Substitutions in a minibinder against an Anaeromyxobacter hemerythrin-like domain-containing protein

The target is a hemerythrin-like domain-containing protein from Anaeromyxobacter: MEPAGALAHVRGAGHDSFMRRSRQLKPLSSEHHQAMLVAFQLKMGLAGHPESAGAPKDLPGLLALARRFDEQVFRTHSRTEEDVLGRHLTGADLHRLGAEHAELTRLLDSARTARPPELRAALTAFAELLERHVRWEEREVFPYAEDHVDEETLATIGGELELRLVLARTEARAQRR

The starting binder is: MKTITLKKKGETMTITVPDDGTDFEIVDASLKRFEKAVADGEKFSAFLEAVQDFIDYFNNGKPDN

Folding the sequences together gives this model.
Amino acid sequence: MEPAGALAHVRGAGHDSFMRRSRQLKPLSSEHHQAMLVAFQLKMGLAGHPESAGAPKDLPGLLALARRFDEQVFRTHSRTEEDVLGRHLTGADLHRLGAEHAELTRLLDSARTARPPELRAALTAFAELLERHVRWEEREVFPYAEDHVDEETLATIGGELELRLVLARTEARAQRR
Amino acid sequence: MKTITLKKKGETMTITVPDDGTDFEIVDASLKRFEKAVADGEKFSAFLEAVQDFIDYFNNGKPDN
Repeated sequence: MEPAGALAHVRGAGHDSFMRRSRQLKPLSSEHHQAMLVAFQLKMGLAGHPESAGAPKDLPGLLALARRFDEQVFRTHSRTEEDVLGRHLTGADLHRLGAEHAELTRLLDSARTARPPELRAALTAFAELLERHVRWEEREVFPYAEDHVDEETLATIGGELELRLVLARTEARAQRR
Repeated sequence: MKTITLKKKGETMTITVPDDGTDFEIVDASLKRFEKAVADGEKFSAFLEAVQDFIDYFNNGKPDN
């Protein structure tokens, strides 16, 4: 019946404590929550506090965390935003969206073979850009899109987002066999 | 601005978010507050679990079970 105590208190004084992200954009916004947690874990691990964040204790582990997030979540997330949401953005916003997604990928690619100083630098830059990027999307990109499409178009966006999420889950389950 | 209380296993942490903010602002503010707690040497052993529960709730919309 009732959620855990933390969830009940996090919801505050009821439903009007939270402005609602459009139901149709929730799949992307949910992945933004995961992104923020990953960025937090990277930052805490790099700052010498991995256990407080539930983060890996060394640089190879931090790299694995970031790469796993990219492979399992962020690549599909990014492509979906550009393909589906991008049609409803300004040209400048679509350009920035693509450029920042590409830079995040470049940072992780360069980290794969980096020596420890460069690995630390790449993970730091990745975490900081990921946070800034997600904040920009949540505070500027998503509200713009919500304001500039009608309800029928938003529903079409939501259907395509849900389809891509289902496909990603199905592929993950097949790999476990 | 409004105050939201995160409570888990007898531990309490408060955050402040915009009045018209979405659930994203709660996640962002919670993680920032936890960063400060860690930097200040505060112990919130259940706090990360509370944030993860909140994220799971919003991502899945599921009740406790």

All structures and outcomes here come from computation, not from experiment.

1. The starting binder is the first parent sequence, meaning the best design so far. I26P replaces an isoleucine in its first helix that rests against target Phe18. The candidate is predicted to be by far the weaker binder and is dropped. No reliable bound arrangement emerges, probably because proline disrupts the helix while removing a hydrophobic contact.

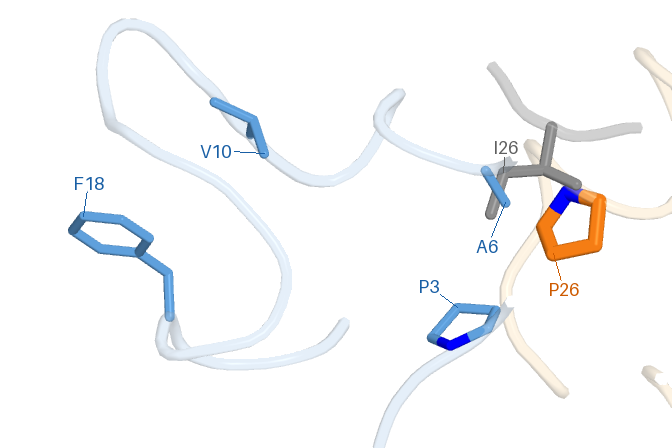
I26P near target Val10 and Phe18, with the old side chain gray, the new one orange and target residues blue. These views use one predicted model apiece and draw its polar contacts as dashes; the discussion ignores those that don't recur across predictions.

2. K7L changes a strand lysine that touches target His9. It comes with E35I, at a first-helix glutamate that lies against target Phe40 and Met44, pairs with Lys43 and sits near Glu131. Compared with the parent sequence, the candidate shows a large loss of predicted affinity and is discarded. It cannot be placed with confidence, so the contacts cannot tell us which substitution is responsible.

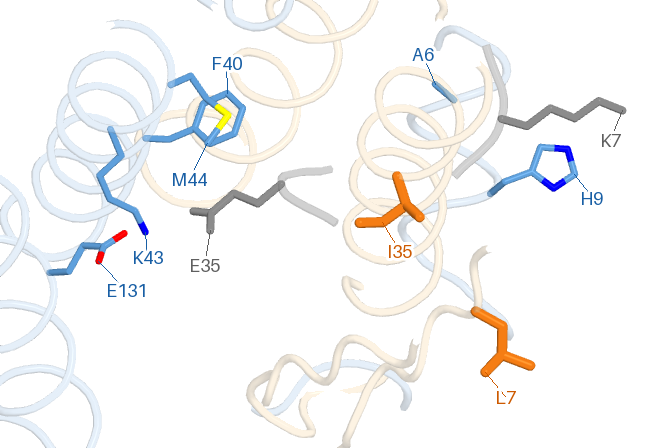
E35I and K7L, overlaid on the parent's pose, with target His9, Phe40, Lys43 and Met44.

3. I26R and E35F alter the binder's contact with target Phe18 and its contacts around target Phe40 and Lys43. Following these substitutions, the modelled complex is much less stable, and the parent sequence stays. The binding geometry is again uncertain. Putting a charge at a hydrophobic contact and removing a salt bridge are both plausible costs.

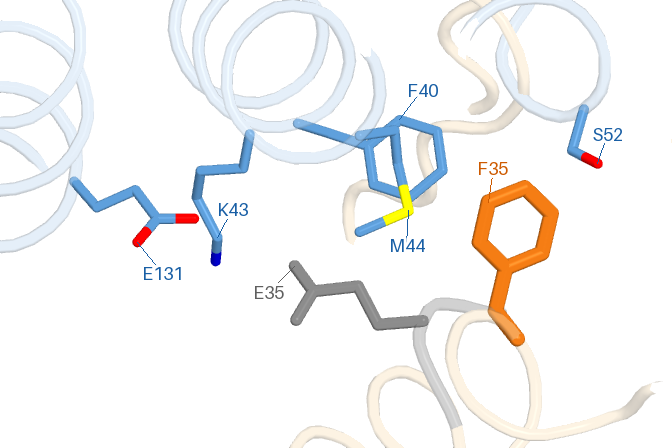
E35F, overlaid on the parent's pose, with target Phe40, Lys43 and Met44.

4. G21A, F54L and D64L come together. Binder Gly21, in a loop, forms a backbone hydrogen bond with target Met19, while binder Phe54 grazes target Leu7 and Val10, and binder Asp64 grazes target Ala4. Predicted binding goes up, and this candidate becomes the parent sequence. None of the new residues holds a steady target contact. Instead the binder shifts, bringing its Phe24 against target His32 and His33 and letting its Asn59 bond to the backbone of target Ser30, although its Glu25 loses target Arg139. The benefit therefore seems indirect.

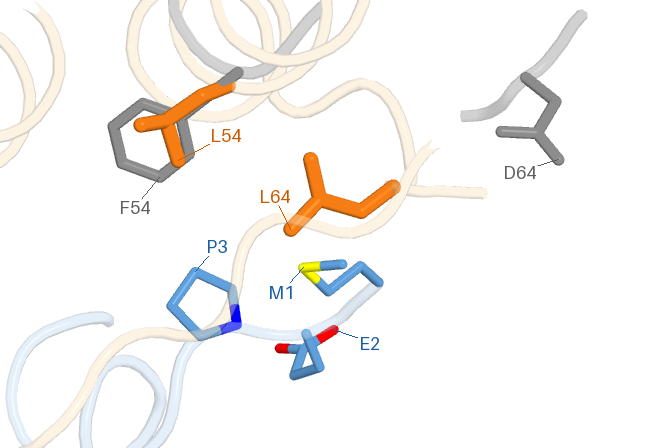
D64L and F54L, with the earlier binder overlaid on the new pose, near target Met1, Glu2 and Pro3.

5. K2I replaces a strand lysine with no lasting target contact, and F34V shrinks a first-helix residue that touches target Phe40 and Ser52. The pair is predicted to bind more tightly than the parent sequence and is carried forward. Binder Ile2 reaches target Val10, and binder Val34 keeps target Phe40. As the pose shifts, binder Leu48 also meets Phe40, and binder Glu25 regains its salt bridge. Better hydrophobic packing may explain the gain, but neither substitution is tested alone.

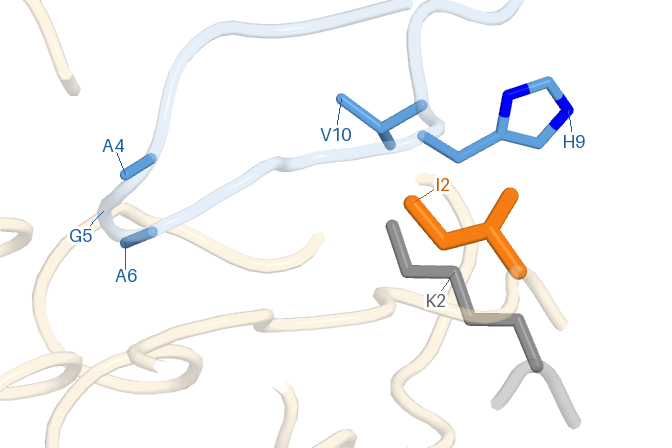
K2I with target His9 and Val10.

6. K7Y and K8N change neighbouring strand lysines, the first now bonded backbone to backbone with target Gly5, the second only brushing it. Built from the parent sequence, this candidate is the weaker binder in the prediction and is set aside. Binder Tyr7 just reaches target Ala6, and binder Asn8 has no steady partner. A looser fit along the target's N-terminal segment may contribute.

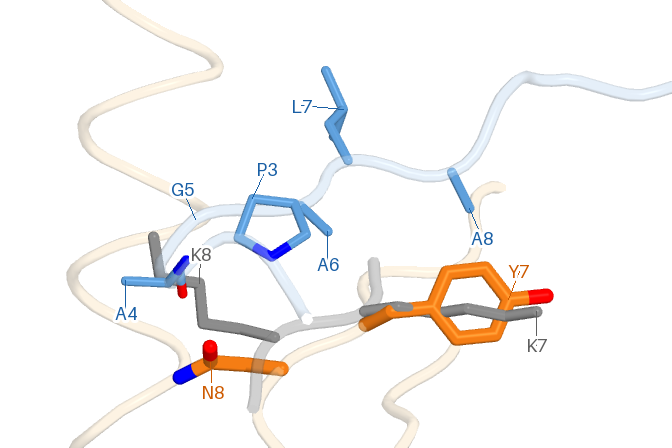
K7Y and K8N with target Gly5, Ala6 and Leu7.

7. E25D shortens the acid paired with target Arg139, and N59W replaces a second-helix asparagine that hydrogen-bonds to target Ser30 and His33. Relative to the parent sequence, the candidate shows a large loss of computed affinity and is not kept. Binder Asp25 preserves the salt bridge, whereas binder Trp59 leans on target Ser30 without the hydrogen bonds. Their loss is the likelier cause, since a bulky indole cannot mimic a small amide that both donates and accepts.

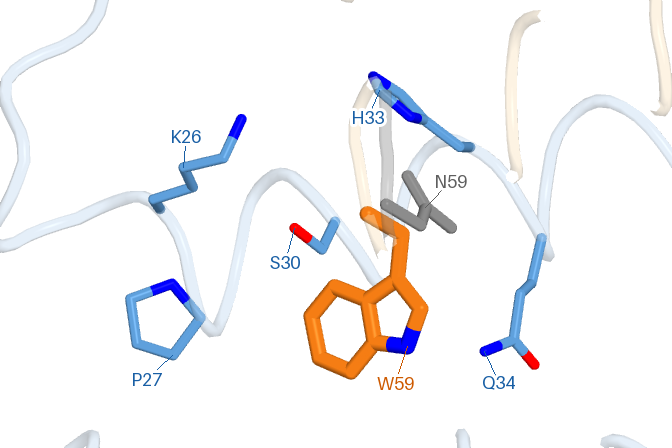
N59W with target Lys26, Ser30 and His33.

8. G41P replaces a glycine at the start of the binder's second helix that has no steady target contact. Following the substitution, the modelled complex is more stable, and Pro41 joins the parent sequence. The proline makes no lasting contact either, but binder Phe44 now settles against target Phe40 and Met44. Binder Glu35 also meets Met44, giving up both its salt bridge to target Lys43 and its proximity to the like-charged Glu131. Proline is often comfortable at the beginning of a helix, and its rigidity may position these neighbours.

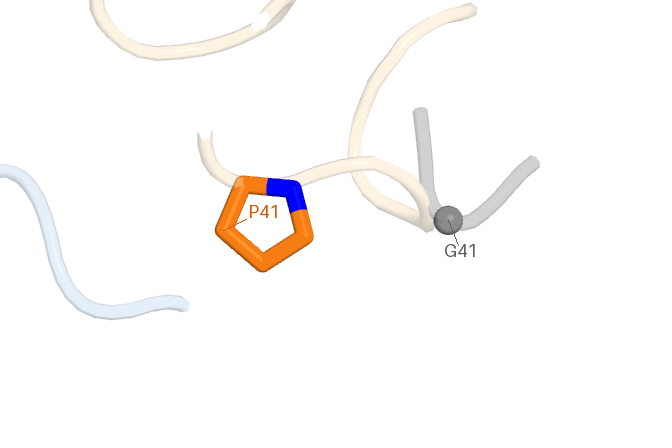
G41P, with the earlier binder overlaid on the new pose and no target residue near enough to draw.

9. L6E and L31E introduce two acids. Binder Leu6 skims target Leu7 and Ala8, while binder Leu31 nestles among target Met36, Leu37 and Phe40. Predicted binding goes sharply down, and both substitutions are dropped. No dependable pose is found. Burying a charge at position 31 is the likelier problem, though position 6 may add to it.

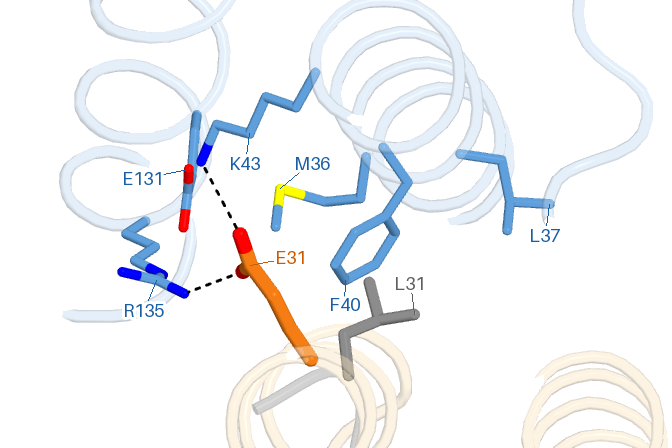
L31E with target Met36, Leu37 and Phe40.

10. S45L enlarges a second-helix serine in marginal contact with target Ser52 and Ala53. Its predicted binding is about the same as that of the parent sequence, which is retained. Binder Leu45 rests on target Ser52, while binder Phe44 loses target Glu51, so the changes may cancel.

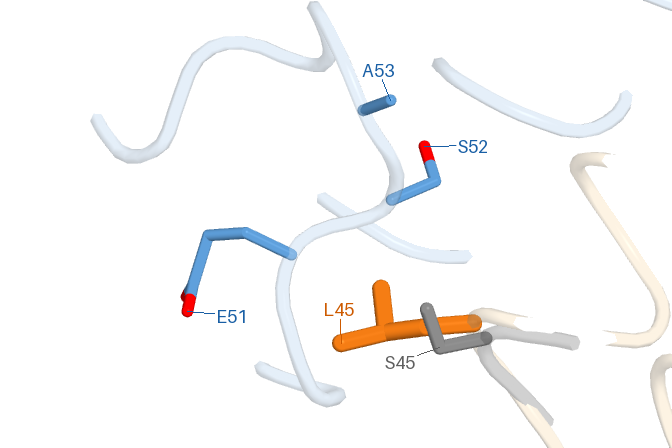
S45L with target Glu51, Ser52 and Ala53.

11. V34I, F44N and L64R change three hydrophobic residues. Binder Val34 touches target Phe40, binder Phe44 touches target Phe40, Met44 and Glu51, and binder Leu64 now touches target Leu7. The candidate is predicted to be the weaker binder and is left behind. In a shifted pose, binder Ile34 keeps its partner, binder Asn44 hydrogen-bonds to target Ser52, and binder Arg64 finds no steady contact. The new polar bond probably fails to repay the lost hydrophobic packing.

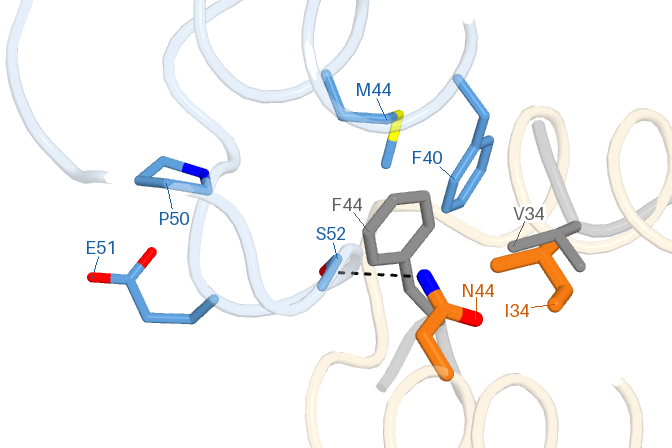
F44N and V34I with target Phe40, Met44 and Ser52.

12. V34E alone changes the valine lying against target Phe40. Compared with the parent sequence, the candidate shows a large loss of predicted affinity, so valine stays. Binder Glu34 still meets the ring, where a carboxylate is probably costly to strip of water. Binder Glu35 also returns toward target Lys43 and Glu131.

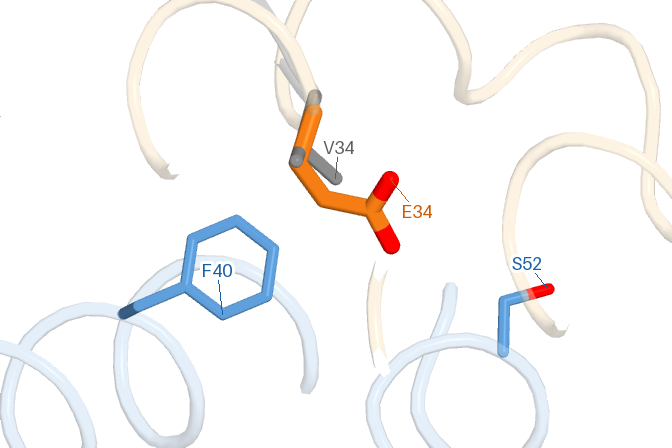
V34E with target Phe40 and Ser52.

13. T5Y replaces a strand threonine whose backbone bonds to that of target His9. Following the substitution, the modelled complex is about equally stable, and the parent sequence stands. The pose shifts, and binder Tyr5 only brushes target Gly5, suggesting that this backbone bond is dispensable.

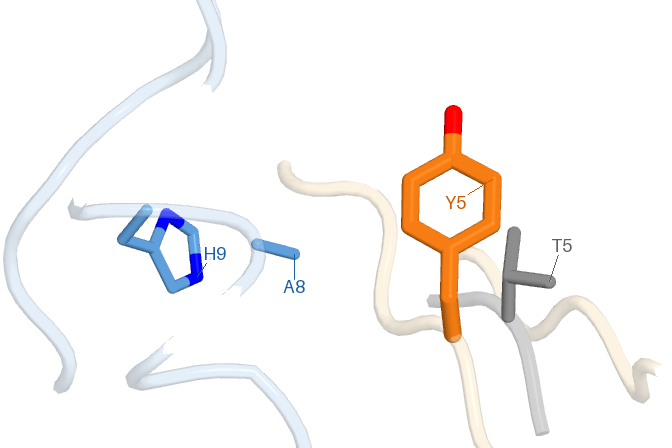
T5Y with target Ala8 and His9.

14. K7M changes a lysine whose backbone now pairs with that of target Leu7. Computed binding stays roughly where it was, and the substitution is not adopted. Binder Met7 lies against target Gly5 instead, so the strand appears to tolerate some rearrangement.

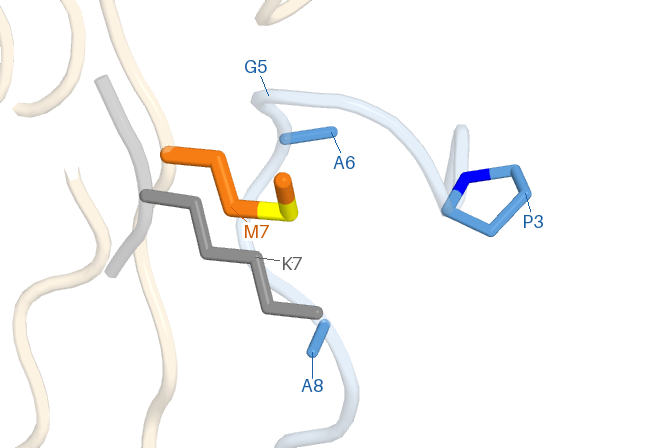
K7M with target Gly5, Ala6 and Ala8.

15. V34L and L64M alter the contacts with target Phe40 and Leu7, respectively. They come with F58T, at a residue whose ring meets target His33 and whose backbone bonds to target Lys26. The candidate is expected to bind far more loosely than the parent sequence and is rejected. Binder Leu34 keeps its partner, binder Met64 has none, and binder Thr58 hydrogen-bonds to His33. Binder Asn59 also loses its bond to the backbone of target Ser30. Removing the aromatic ring may matter, but its effect is not isolated.

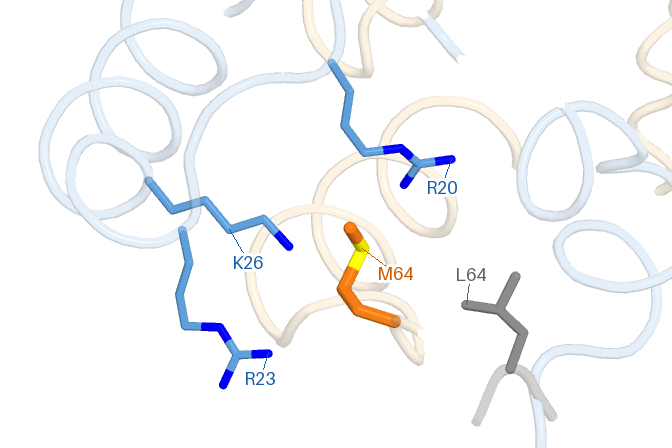
L64M, with the earlier binder overlaid on the new pose, near target Arg20, Arg23 and Lys26.

16. T22K, F24N and N59Q are combined. Binder Thr22 grazes target Met19 and Arg21, binder Phe24 fits among target His33, Met36, Val134, Arg135 and Glu138, and binder Asn59 bonds to target Ser30 and His33. This candidate is computed to be much the weaker binder, and the parent sequence remains. The pose shifts, and both salt bridges to target Arg139 disappear. Binder Lys22 skims target Glu138, binder Asn24 keeps only target His33 and Glu138, and binder Gln59 touches target Ser30 without hydrogen bonds. An underfilled pocket and an overlong amide could both contribute.

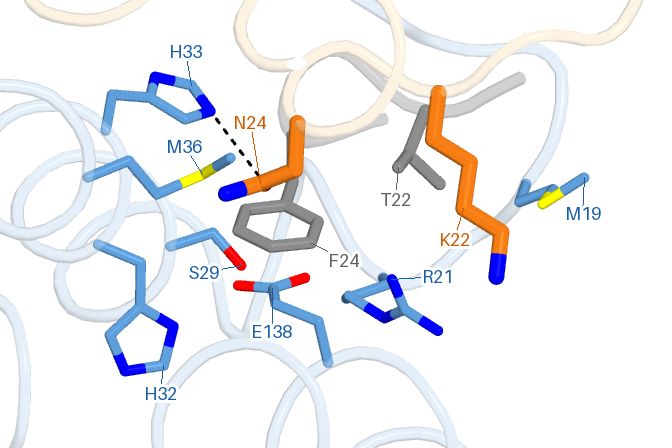
F24N and T22K with target Met19, His33, Met36 and Glu138.

17. V38H replaces a loop valine resting on target His49. Compared with the parent sequence, the candidate shows essentially no change in predicted affinity and is not taken forward. Binder His38 keeps the same partner despite a shift in pose, suggesting that either side chain serves.

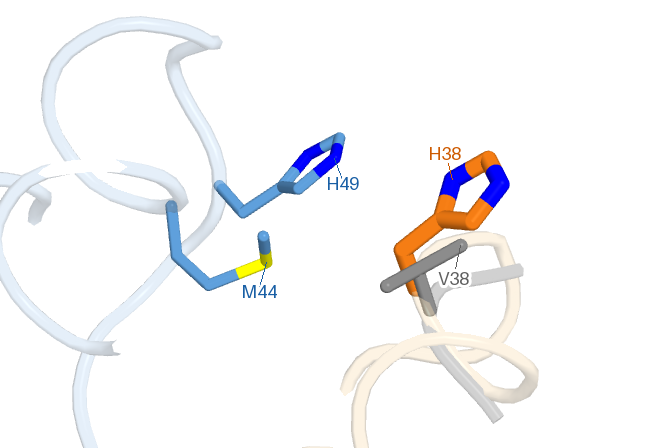
V38H with target Met44 and His49.

The best design overall is candidate 8, which carries K2I, G21A, F34V, G41P, F54L and D64L. Its interface is modelled with confidence, and it is predicted to bind far better than the start.

Its sequence is: MITITLKKKGETMTITVPDDATDFEIVDASLKRVEKAVADPEKFSAFLEAVQDLIDYFNNGKPLN

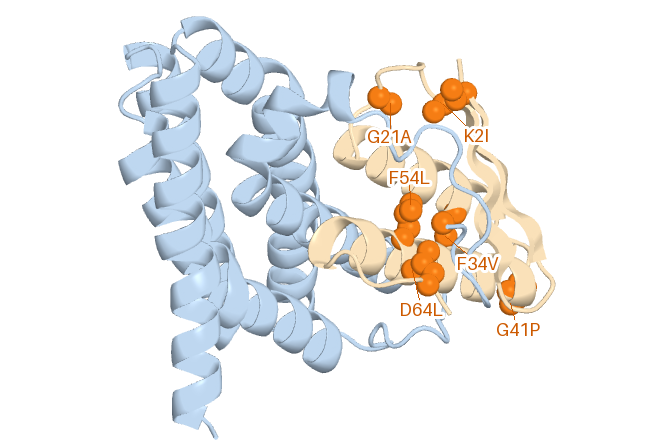
The final complex, with the target pale blue, the binder pale orange and side chains that differ from the start as orange spheres.

The predictions favor a hydrophobic binder face over target Met36, Leu37, Phe40 and Met44, supplied by binder Leu31, Val34, Phe44 and Leu48. Around target His33, they favor aromatic rings at binder positions 24 and 58, and a short amide at 59 that also bonds to target Ser30. Acids at binder positions 25 and 28 complement the target's Arg135 and Arg139 patch. Many of these preferences are inferred from contacts or combined substitutions, but single substitutions support isoleucine over proline at 26, valine over glutamate at 34, and proline over glycine at 41. Binder positions 5, 7, 38 and 45 tolerate some change. The predictions argue against charge on the hydrophobic face, proline within the first helix, small polar replacements for the interface aromatics at 24, 44 and 58, and larger side chains at 59.